Mutations in an antibody Fv directed at ribosome-binding factor A

The target was ribosome-binding factor A from a Flavobacteriales bacterium.

Target sequence: MSSVRQNKVARLLLKELSIIFQQNGLDWFPNTMVSVTVVRVAPDFSFAKVYLSVFGDIEPKECIKAANLQAKMIRGILGGQIKSQLRITPEIAFYLDDSLDYAEALDEAFKTL

Starting Fv, numbered sequentially along the heavy (H:) and light (L:) chains, with target residues unprefixed below: VH: QVQLLESGAELARPGASVKLSCKASGYDFVVYYMQWVRQRPGQGLEWIGAIGTSSGNTRYSQKFKGKATLTADTSSSTASMQLSSLASEDSAVYYCAREGVYEGYWGQGTSVTVSS VL: DIQMTQSPSSLSASLGGKVTITCKANQDISNRLAWYQHKPGKGPRLLIYYAKKLESGISSRFSGSGSGRDYSFSISNLEPEDAATYYCLQYRSLPLTFGGGTKLEIK

Backbone model:
């Protein structure tokens, strides 16, 4: 269960990463729209999992691989955008939205039946 | 509650332009792409394009390049589509739709009628 | 562009019955397929995404299946409110493309 501060930071990161992907996505991912759908922040704020939805010509798993290869560069851009709100920018890693979180949500629902 | 409120019905003459609007509320407008879809009378749905609401970057179906121009205004949380050089085949209902989450939010549709 | 062939174009069914609608893509879309319900005067309503995942708040009477290029959508225990036009949508590649639609009438 996330704290109020974790949720606030997650919403901040979701917004700022969405802007970054909108601004750069044309160059990074031709004929492909990449959206940030969920951000989950560790309790100590050292790390954030960033979930991406991928629509278009590039294979979704290749988009995730490419984003992770650029994670330090993307984190640098993010740090510049959030420096007035967070003293330290979390480390970030990118995941495909459709494969993990929804499968886990479905498994949880079946456990309660 | 997420809502997408589209502008009112348009009646236009051939060759004119119209600008349709889609005002978003209940969520952070800059987080999600906005998409546009149309349905001509008696036909199915057609994807027109999408816009990054903070960046202004657009993607269009080839069919609608030169016909549709997408814009977004973050201060009013409003996405807009201008349809130019209207012809009778542009008569349709036009929908905006939010993209990027699995809840699928659509506007109610704007009817455009082009009469000669 | 990816073409979606949806069938049938229309069908009529009885209350409490079951219907099945199909969509076939002309290439693999890797489960990037959604099913929409569309009623006149309203925006389309998302029912199913990723081929078989039920959207939040949608009745389990709706279901989806399939993979690759071949997908199916079913409604069980039909209710009067199910009368609508149903569309598949592929979102694997741009441009996004819809199936031709299936008009469902409840008799």
């Amino acid at each position: 269960m996330s704290s109020v501060r974790q949720n606030k930071v997650a919403r901040l990161l979701l917004k700022e990463l969405s802007i970054i992907f909108q601004q750069n996505g044309l160059d990074w991912f031709p004929n492909t729209m990449v959206s940030v759908t969920v951000v989950r922040v560790a309790p100590d704020f050292s790390f954030a999992k960033v979930y991406l939805s991928v629509f278009g010509d590039i294979e979704p798993k290749e988009c995730i691989k490419a984003a992770n290869l650029q994670a330090k560069m993307i984190r640098g851009i993010l740090g510049g955008q959030i420096k007035s709100q967070l003293r330290i920018t979390p480390e970030i890693a990118f995941y495909l939205d459709d494969s993990l979180d929804y499968a886990e949500a479905l498994d949880e629902a079946f456990k309660t039946l | 509650q997420v809502q997408l409120l589209e502008s009112g019905a348009e009646l236009a003459r051939p060759g004119a332009s119209v600008k349709l609007s889609c005002k978003a509320s209940g969520y952070d407008f800059v987080v999600y792409y906005m998409q546009w879809v149309r349905q001509r009378p008696g036909q199915g749905l057609e994807w027109i394009g999408a816009i990054g609401t903070s960046s202004g970057n657009t993607r269009y179906s080839q069919k609608f390049k030169g016909k549709a121009t997408l814009t977004a205004d973050t201060s009013s949380s409003t996405a807009s589509m201008q349809l130019s050089s209207l012809a009778s085949e542009d008569s349709a209902v036009y929908y905006c739709a939010r993209e990027g989450v699995y809840e699928g939010y659509w506007g109610q549709g704007t009817s455009v009628t082009v009469s000669s | 562009d990816i073409q979606m062939t949806q069938s049938p174009s229309s069908l009529s069914a009885s209350l409490g019955g079951k219907v099945t609608i199909t969509c076939k893509a002309n290439q693999d879309i890797s489960n990037r397929l959604a099913w929409y319900q569309h009623k006149p005067g309203k925006g389309p309503r998302l029912l199913i995404y990723y081929a078989k995942k039920l959207e939040s708040g949608i009745s389990s009477r709706f279901s989806g299946s399939g993979s690759g290029r071949d997908y199916s959508f079913s409604i069980s225990n039909l209710e009067p409110e199910d009368a609508a036009t149903y569309y598949c949508l592929q979102y694997r590649s741009l441009p996004l493309t819809f199936g031709g639609g299936t008009k469902l009438e409840i008799k």

All structures and binding outcomes described here were computed, and none was measured in an assay.

Round 1 changed L:Arg32 to Asn in CDR-L1, and predicted binding was worse than for the starting design. The arginine had rested against target Pro60 and formed a salt bridge with Asp98. Asparagine made no lasting contact, probably because it was too short to reach the target.

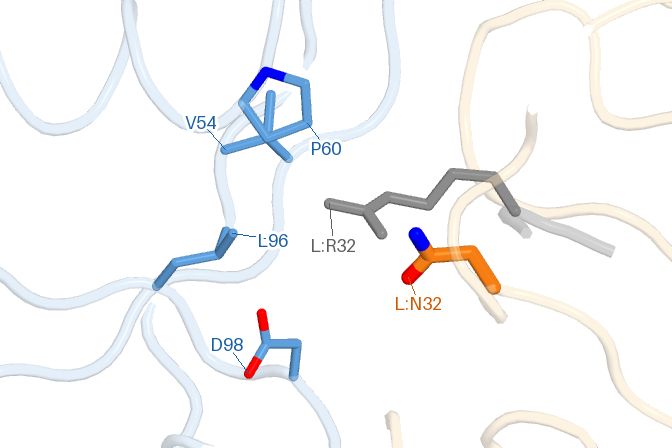
L:Arg32 to Asn near target Val54, Pro60, Leu96 and Asp98, with the old side chain in gray, the new one in orange and target residues in blue. In every panel, a dashed line is a polar contact in that particular model; a bond that most other predictions lack is treated as absent in the text.

Round 2 tested L:Arg32 to Lys, which left the binder about equally potent in the prediction, so the starting design was retained. Lysine only grazed target Val54, and H:Tyr102 lost its packing against Asp97. The salt bridge disappeared at no clear cost, suggesting that reach mattered more here than that charge pair.

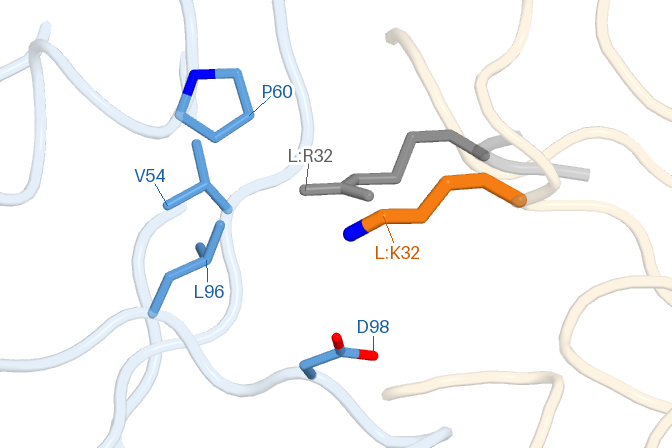
L:Arg32 to Lys beside target Val54, Pro60, Leu96 and Asp98.

Under the round 3 mutation, L:Tyr91 to Phe in CDR-L3, interaction with the target was predicted to be favoured. Both rings lay against target Phe55, and removing the hydroxyl may have suited that nonpolar contact. H:Tyr102 also exchanged its packing against Asp97 for contact with Phe55 and a hydrogen bond to Ser53. This variant became the best design so far.

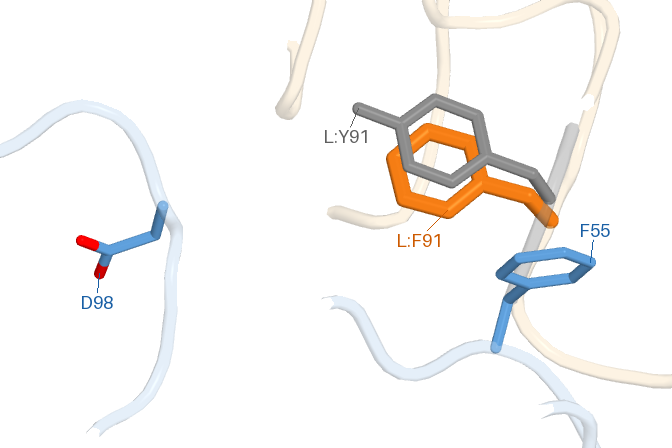
L:Tyr91 to Phe with target Phe55 and Asp98.

In round 4 the binder was altered by H:Asp28 to Trp and L:Phe91 to Thr, and its modelled grip loosened greatly. No reliable bound arrangement emerged. The pair replaced an acidic CDR-H1 residue beside target Lys15 with a bulky one and removed the ring that met Phe55. Either change could have been responsible.

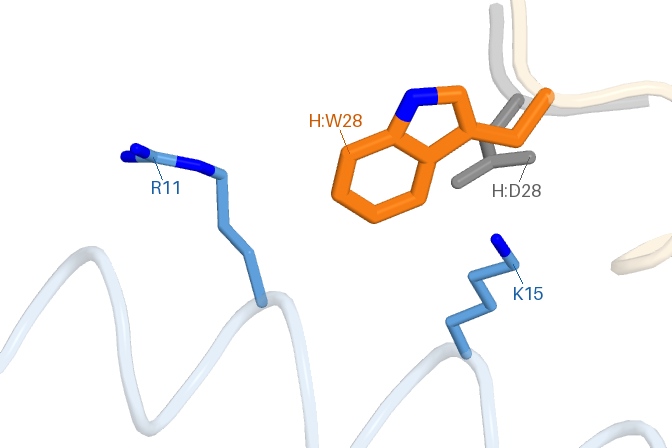
H:Asp28 to Trp near target Arg11 and Lys15.

After L:Arg32 to Gln in round 5, predicted affinity was essentially unchanged, and the mutation was not kept. In the best design so far, the arginine only skimmed target Pro60 and Leu96. Glutamine similarly brushed Val54 and Pro60, while L:Arg92 gained contact with Glu59. A positive charge therefore seemed dispensable at L:32.

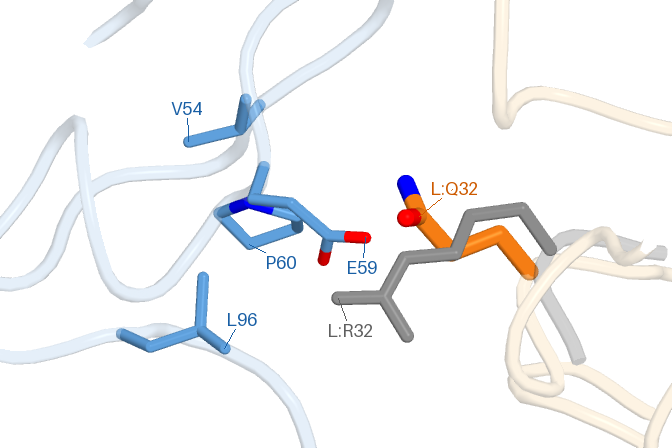
L:Arg32 to Gln among target Val54, Glu59, Pro60 and Leu96.

Round 6 combined H:Tyr33 to Asp with L:Asn31 to Gly, and predicted binding was far worse, with no dependable model of the complex. The CDR-H1 tyrosine had spanned target Gln22 on a helix and Met33 and Ser35 on a strand, whereas L:Asn31 had made no persistent contact. Replacing that broad ring with a small charged group was a plausible cause, although the two mutations were not separated.

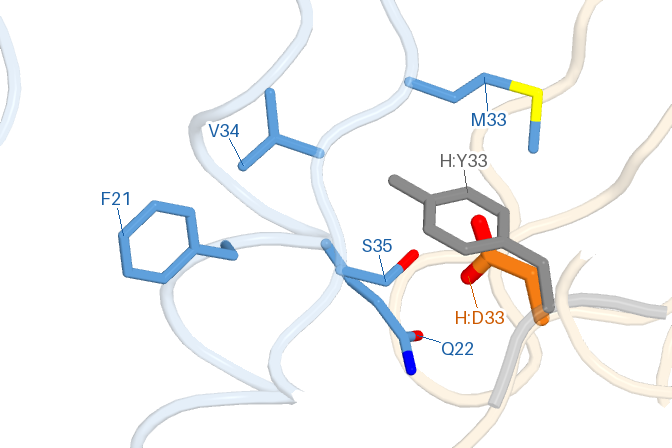
H:Tyr33 to Asp facing target Phe21, Gln22, Met33, Val34 and Ser35.

Round 7 paired H:Val30 to Ala with L:Arg32 to Met, which rendered the binder less potent in the prediction. Alanine kept the backbone hydrogen bond to target Gln22 but lost valine's contact with Lys15, while methionine settled against Pro60. H:Val31 gained a backbone bond to Gln22, but H:Tyr102 lost its contacts with Ser53 and Phe55. The losses may have outweighed the gains.

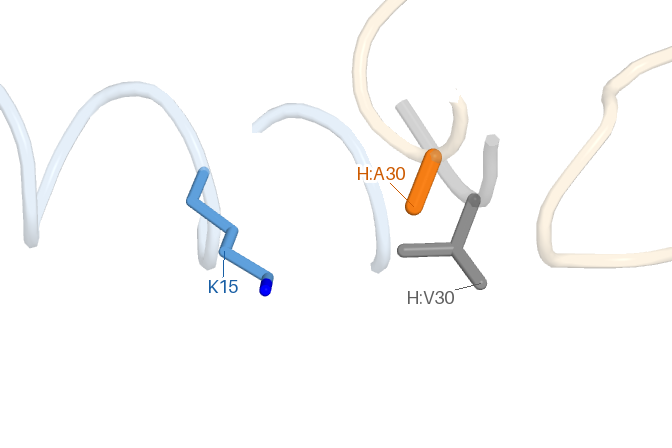
H:Val30 to Ala next to target Lys15.

With H:Tyr33 to Asp and L:Arg32 to Glu in round 8, interaction was predicted to be strongly disfavoured, and the binder could not be placed reliably. The ring against target Gln22, Met33 and Ser35 was again removed, and a negative charge was added on the side facing acidic Asp98. The shared mutation in rounds 6 and 8 cast suspicion on H:Asp33 without isolating it.

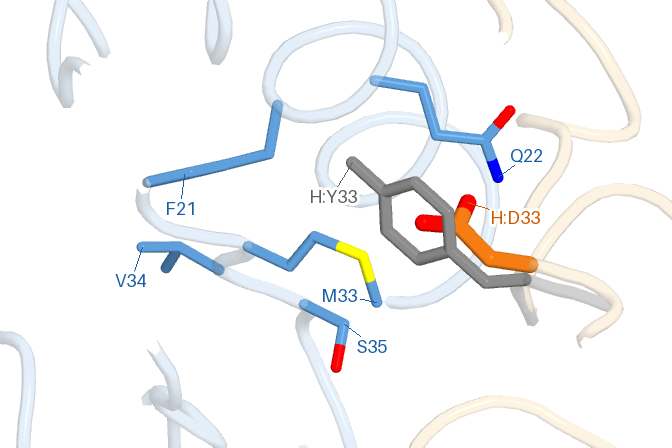
H:Tyr33 to Asp, laid onto the earlier design's pose, with target Phe21, Gln22, Met33, Val34 and Ser35.

Round 9 introduced H:Tyr32 to Phe and L:Arg92 to Val, and the computed grip loosened. Both rings at H:32 touched target Gln22 only lightly. Valine at L:92 retained faint contact with Phe55 and Gly56 and brushed Val54, but did not reach Glu59 as arginine had. H:Tyr102 lost its hydrogen bond to Ser53. These small shifts did not reveal which mutation was responsible.

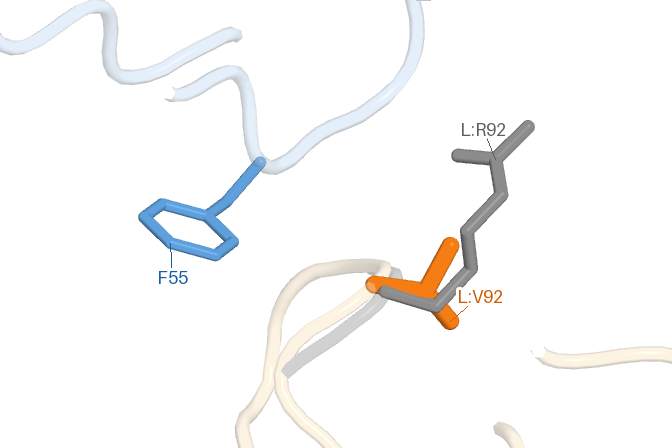
L:Arg92 to Val near target Phe55, with the old binder laid onto the new pose.

After H:Val31 to Gln in round 10, predicted affinity was reduced. The CDR-H1 valine had nestled against Leu14 and Lys15 on the target helix, whereas glutamine met Leu14 and Ser18. Elsewhere, H:Arg59 gained a hydrogen bond to Asn31 and L:Leu94 lost contact with Phe55. A longer polar side chain apparently suited this helical surface less well than a compact nonpolar one.

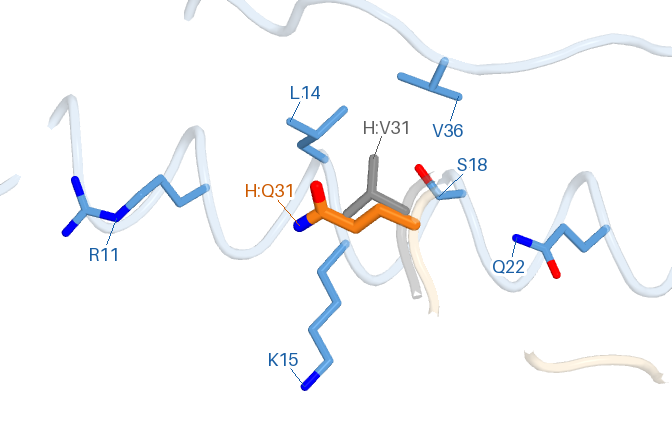
H:Val31 to Gln with target Arg11, Leu14, Lys15, Ser18, Gln22 and Val36.

Round 11 changed H:Val31 to His, and predicted binding was far worse than for the best design so far. No trustworthy complex was obtained. A rigid polar ring may have been even harder than flexible glutamine to accommodate where valine had met target Leu14 and Lys15.

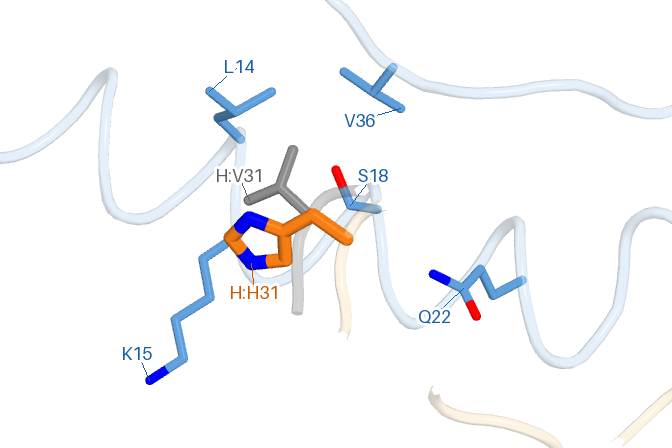
H:Val31 to His against target Leu14, Lys15, Ser18, Gln22 and Val36.

In round 12, H:Glu99 to Leu and L:Arg32 to Gln together made the binder more potent in the prediction, and both were carried forward. Leucine in CDR-H3 gave up glutamate's hydrogen bond to target Ser35 for a light touch on Phe55, while glutamine brushed Val54, Phe55 and Pro60. H:Tyr102 moved from Ser53 and Phe55 back to Asp97, and H:Tyr33 lost contact with Ser35. H:Val31 gained a backbone bond to Gln22, and L:Lys53 reached Leu100. Because the glutamine alone had been neutral in round 5, the benefit probably involved H:Leu99, perhaps through removal of a charge beside the nonpolar Phe55.

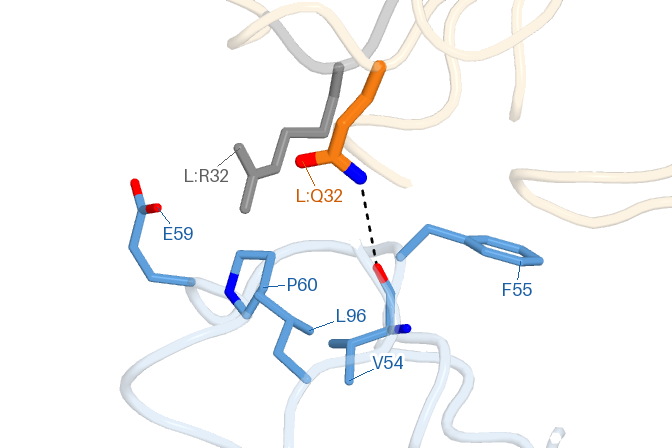
L:Arg32 to Gln with target Val54, Phe55, Glu59, Pro60 and Leu96.

Under the round 13 mutations, H:Gly100 to Ile and L:Glu55 to Gln, interaction was predicted to be strongly favoured, giving a new best design so far. Glycine had only grazed target Phe55, whereas isoleucine lay across Thr37 and Ser53 on the target's strands. H:Val101 gained a backbone hydrogen bond to Ser53, and H:Leu99 and L:Gln32 sat more firmly against Phe55 and Pro60, respectively, although the contacts newly made by H:Val31 and L:Lys53 in round 12 lapsed. Neither residue at L:55 contacted the target consistently. Filling space beside CDR-H3 was a plausible explanation, but a contribution from removing the light-chain charge could not be excluded.

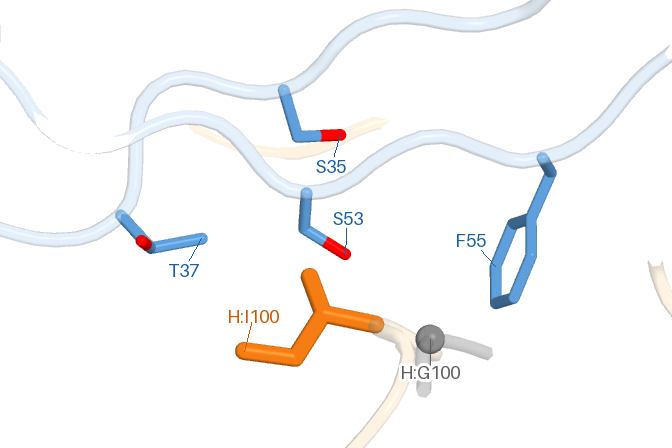
H:Gly100 to Ile over target Ser35, Thr37, Ser53 and Phe55.

In round 14 the binder was altered by H:Ser55 to Gly and L:Leu94 to Val, and its predicted grip loosened. The CDR-H2 serine had hydrogen bonded to target Gln22 and leaned on Gln22 and Gln23, which glycine merely skimmed. Valine in CDR-L3 kept contact with Asn31 and a backbone bond to Asp57, but lost leucine's backbone bond to Asn31 and its packing with Thr32, Met33 and Gly56. Both smaller residues shed contacts, so either could have contributed.

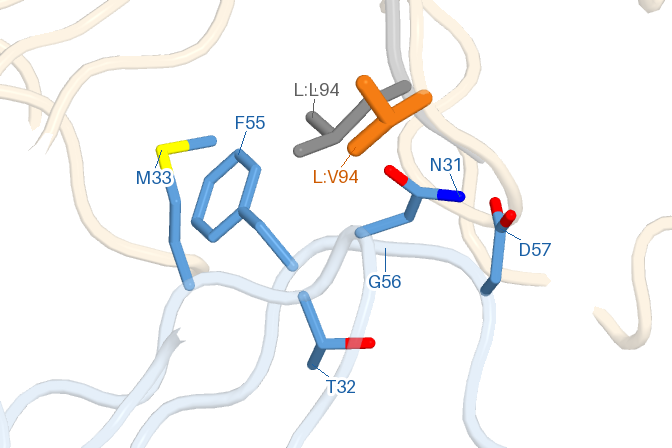
L:Leu94 to Val with target Asn31, Thr32, Met33, Phe55, Gly56 and Asp57.

After H:Thr53 to Leu and H:Arg59 to Tyr in round 15, both in CDR-H2, computed affinity was reduced. Leucine preserved the backbone bond to target Gln22. Tyrosine still covered Leu26 and Met33 but lacked arginine's hydrogen bond to the Thr32 backbone. H:Ser55 and L:Leu94 also lost bonds to Gln22 and Asn31, respectively, and H:Val30 left Lys15. A new backbone bond from H:Val31 to Gln22 apparently did not compensate.

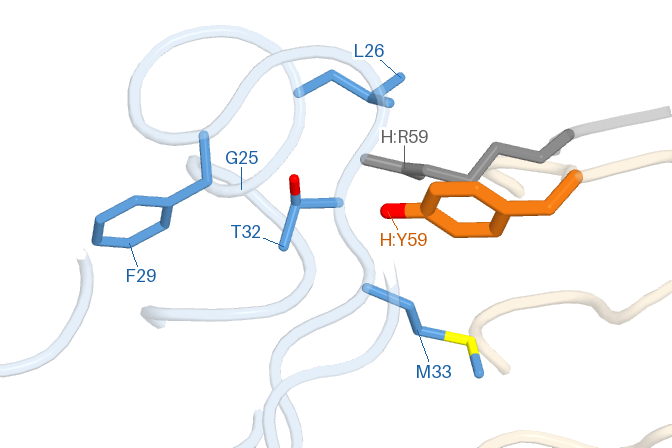
H:Arg59 to Tyr near target Gly25, Leu26, Phe29, Thr32 and Met33.

Round 16 tested L:Leu94 to Trp, and predicted binding was worse than for the best design so far. Tryptophan contacted target Asn31, Met33 and Phe55 and bonded to the Asn31 backbone, but lost Thr32, Gly56 and Asp57. Although the light chain gained hydrogen bonds elsewhere, H:Ala50, H:Arg59 and H:Leu99 lost their packing with Met33, Leu26 and Phe55, respectively. The large ring may have displaced the heavy chain from these nonpolar residues.

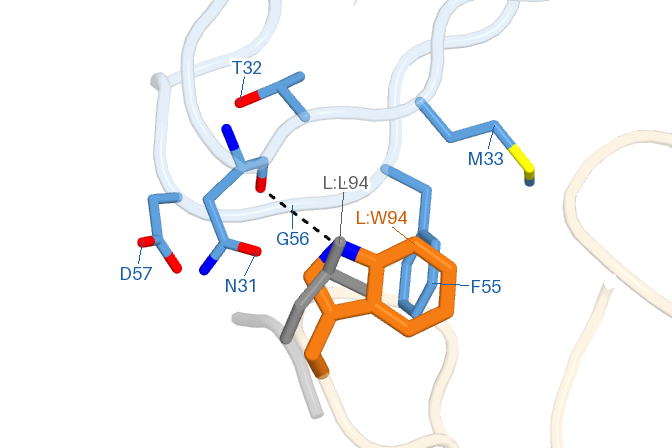
L:Leu94 to Trp among target Asn31, Thr32, Met33, Phe55, Gly56 and Asp57.

In round 17, H:Tyr33 to Lys rendered the binder far less potent in the prediction, and no credible bound structure was found. The tyrosine had lain against target Gln22 and Met33. Together with the aspartate variants, this single mutation suggested that the site needed a broad, uncharged side chain and tolerated neither charge.

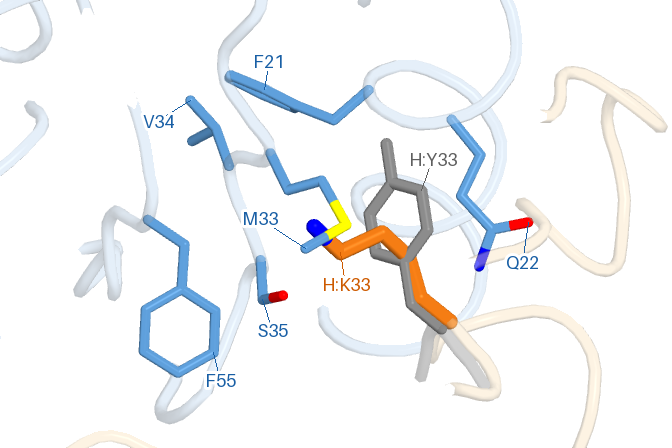
H:Tyr33 to Lys, laid onto the earlier design's pose, with target Phe21, Gln22, Met33, Val34, Ser35 and Phe55.

The best design overall came from round 13. It carried H:Glu99 to Leu, H:Gly100 to Ile, L:Arg32 to Gln, L:Glu55 to Gln and L:Tyr91 to Phe. It had a confidently modelled interface and was predicted to bind far better than the starting design.

Final sequence: VH: QVQLLESGAELARPGASVKLSCKASGYDFVVYYMQWVRQRPGQGLEWIGAIGTSSGNTRYSQKFKGKATLTADTSSSTASMQLSSLASEDSAVYYCARLIVYEGYWGQGTSVTVSS VL: DIQMTQSPSSLSASLGGKVTITCKANQDISNQLAWYQHKPGKGPRLLIYYAKKLQSGISSRFSGSGSGRDYSFSISNLEPEDAATYYCLQFRSLPLTFGGGTKLEIK

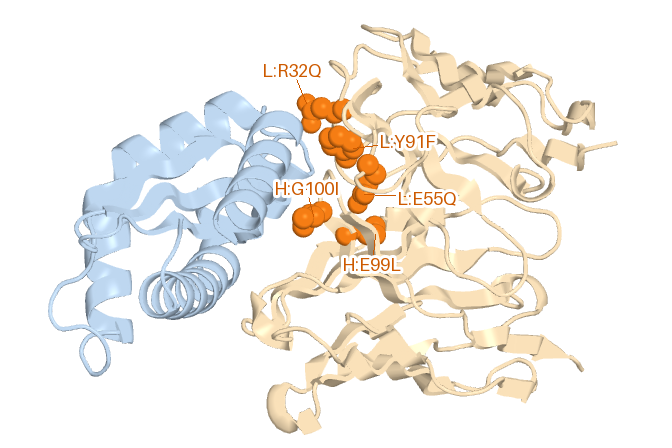
The whole final complex, with the target in pale blue, the binder in pale orange and side chains that differ from the start as orange spheres.

Overall, the predictions favoured nonpolar coverage of the target's strands, with L:Phe91, H:Leu99, H:Val101 and L:Leu96 around Phe55, H:Ile100 over Thr37 and Ser53, and the ring of H:Tyr33 between Met33 and Gln22. On the helix, they favoured compact valines at H:30 and H:31 beside Leu14 and Lys15, with hydrogen bonds from H:Thr53, H:Ser54, H:Ser55 and H:Asn57 to Gln22. The higher-ranked designs also kept H:Arg59 bonded to Thr32 and a medium-sized leucine at L:94 beside Asn31 and Met33. At L:32, near Pro60, a long side chain appeared sufficient without a charge. The predictions argued against charge at H:33, larger polar residues at H:31, tryptophan at L:94 and the short asparagine at L:32. Trimming H:Val30, H:Ser55, L:Phe91, L:Arg92 or L:Leu94 also appeared unfavourable, although each was tested only alongside another mutation.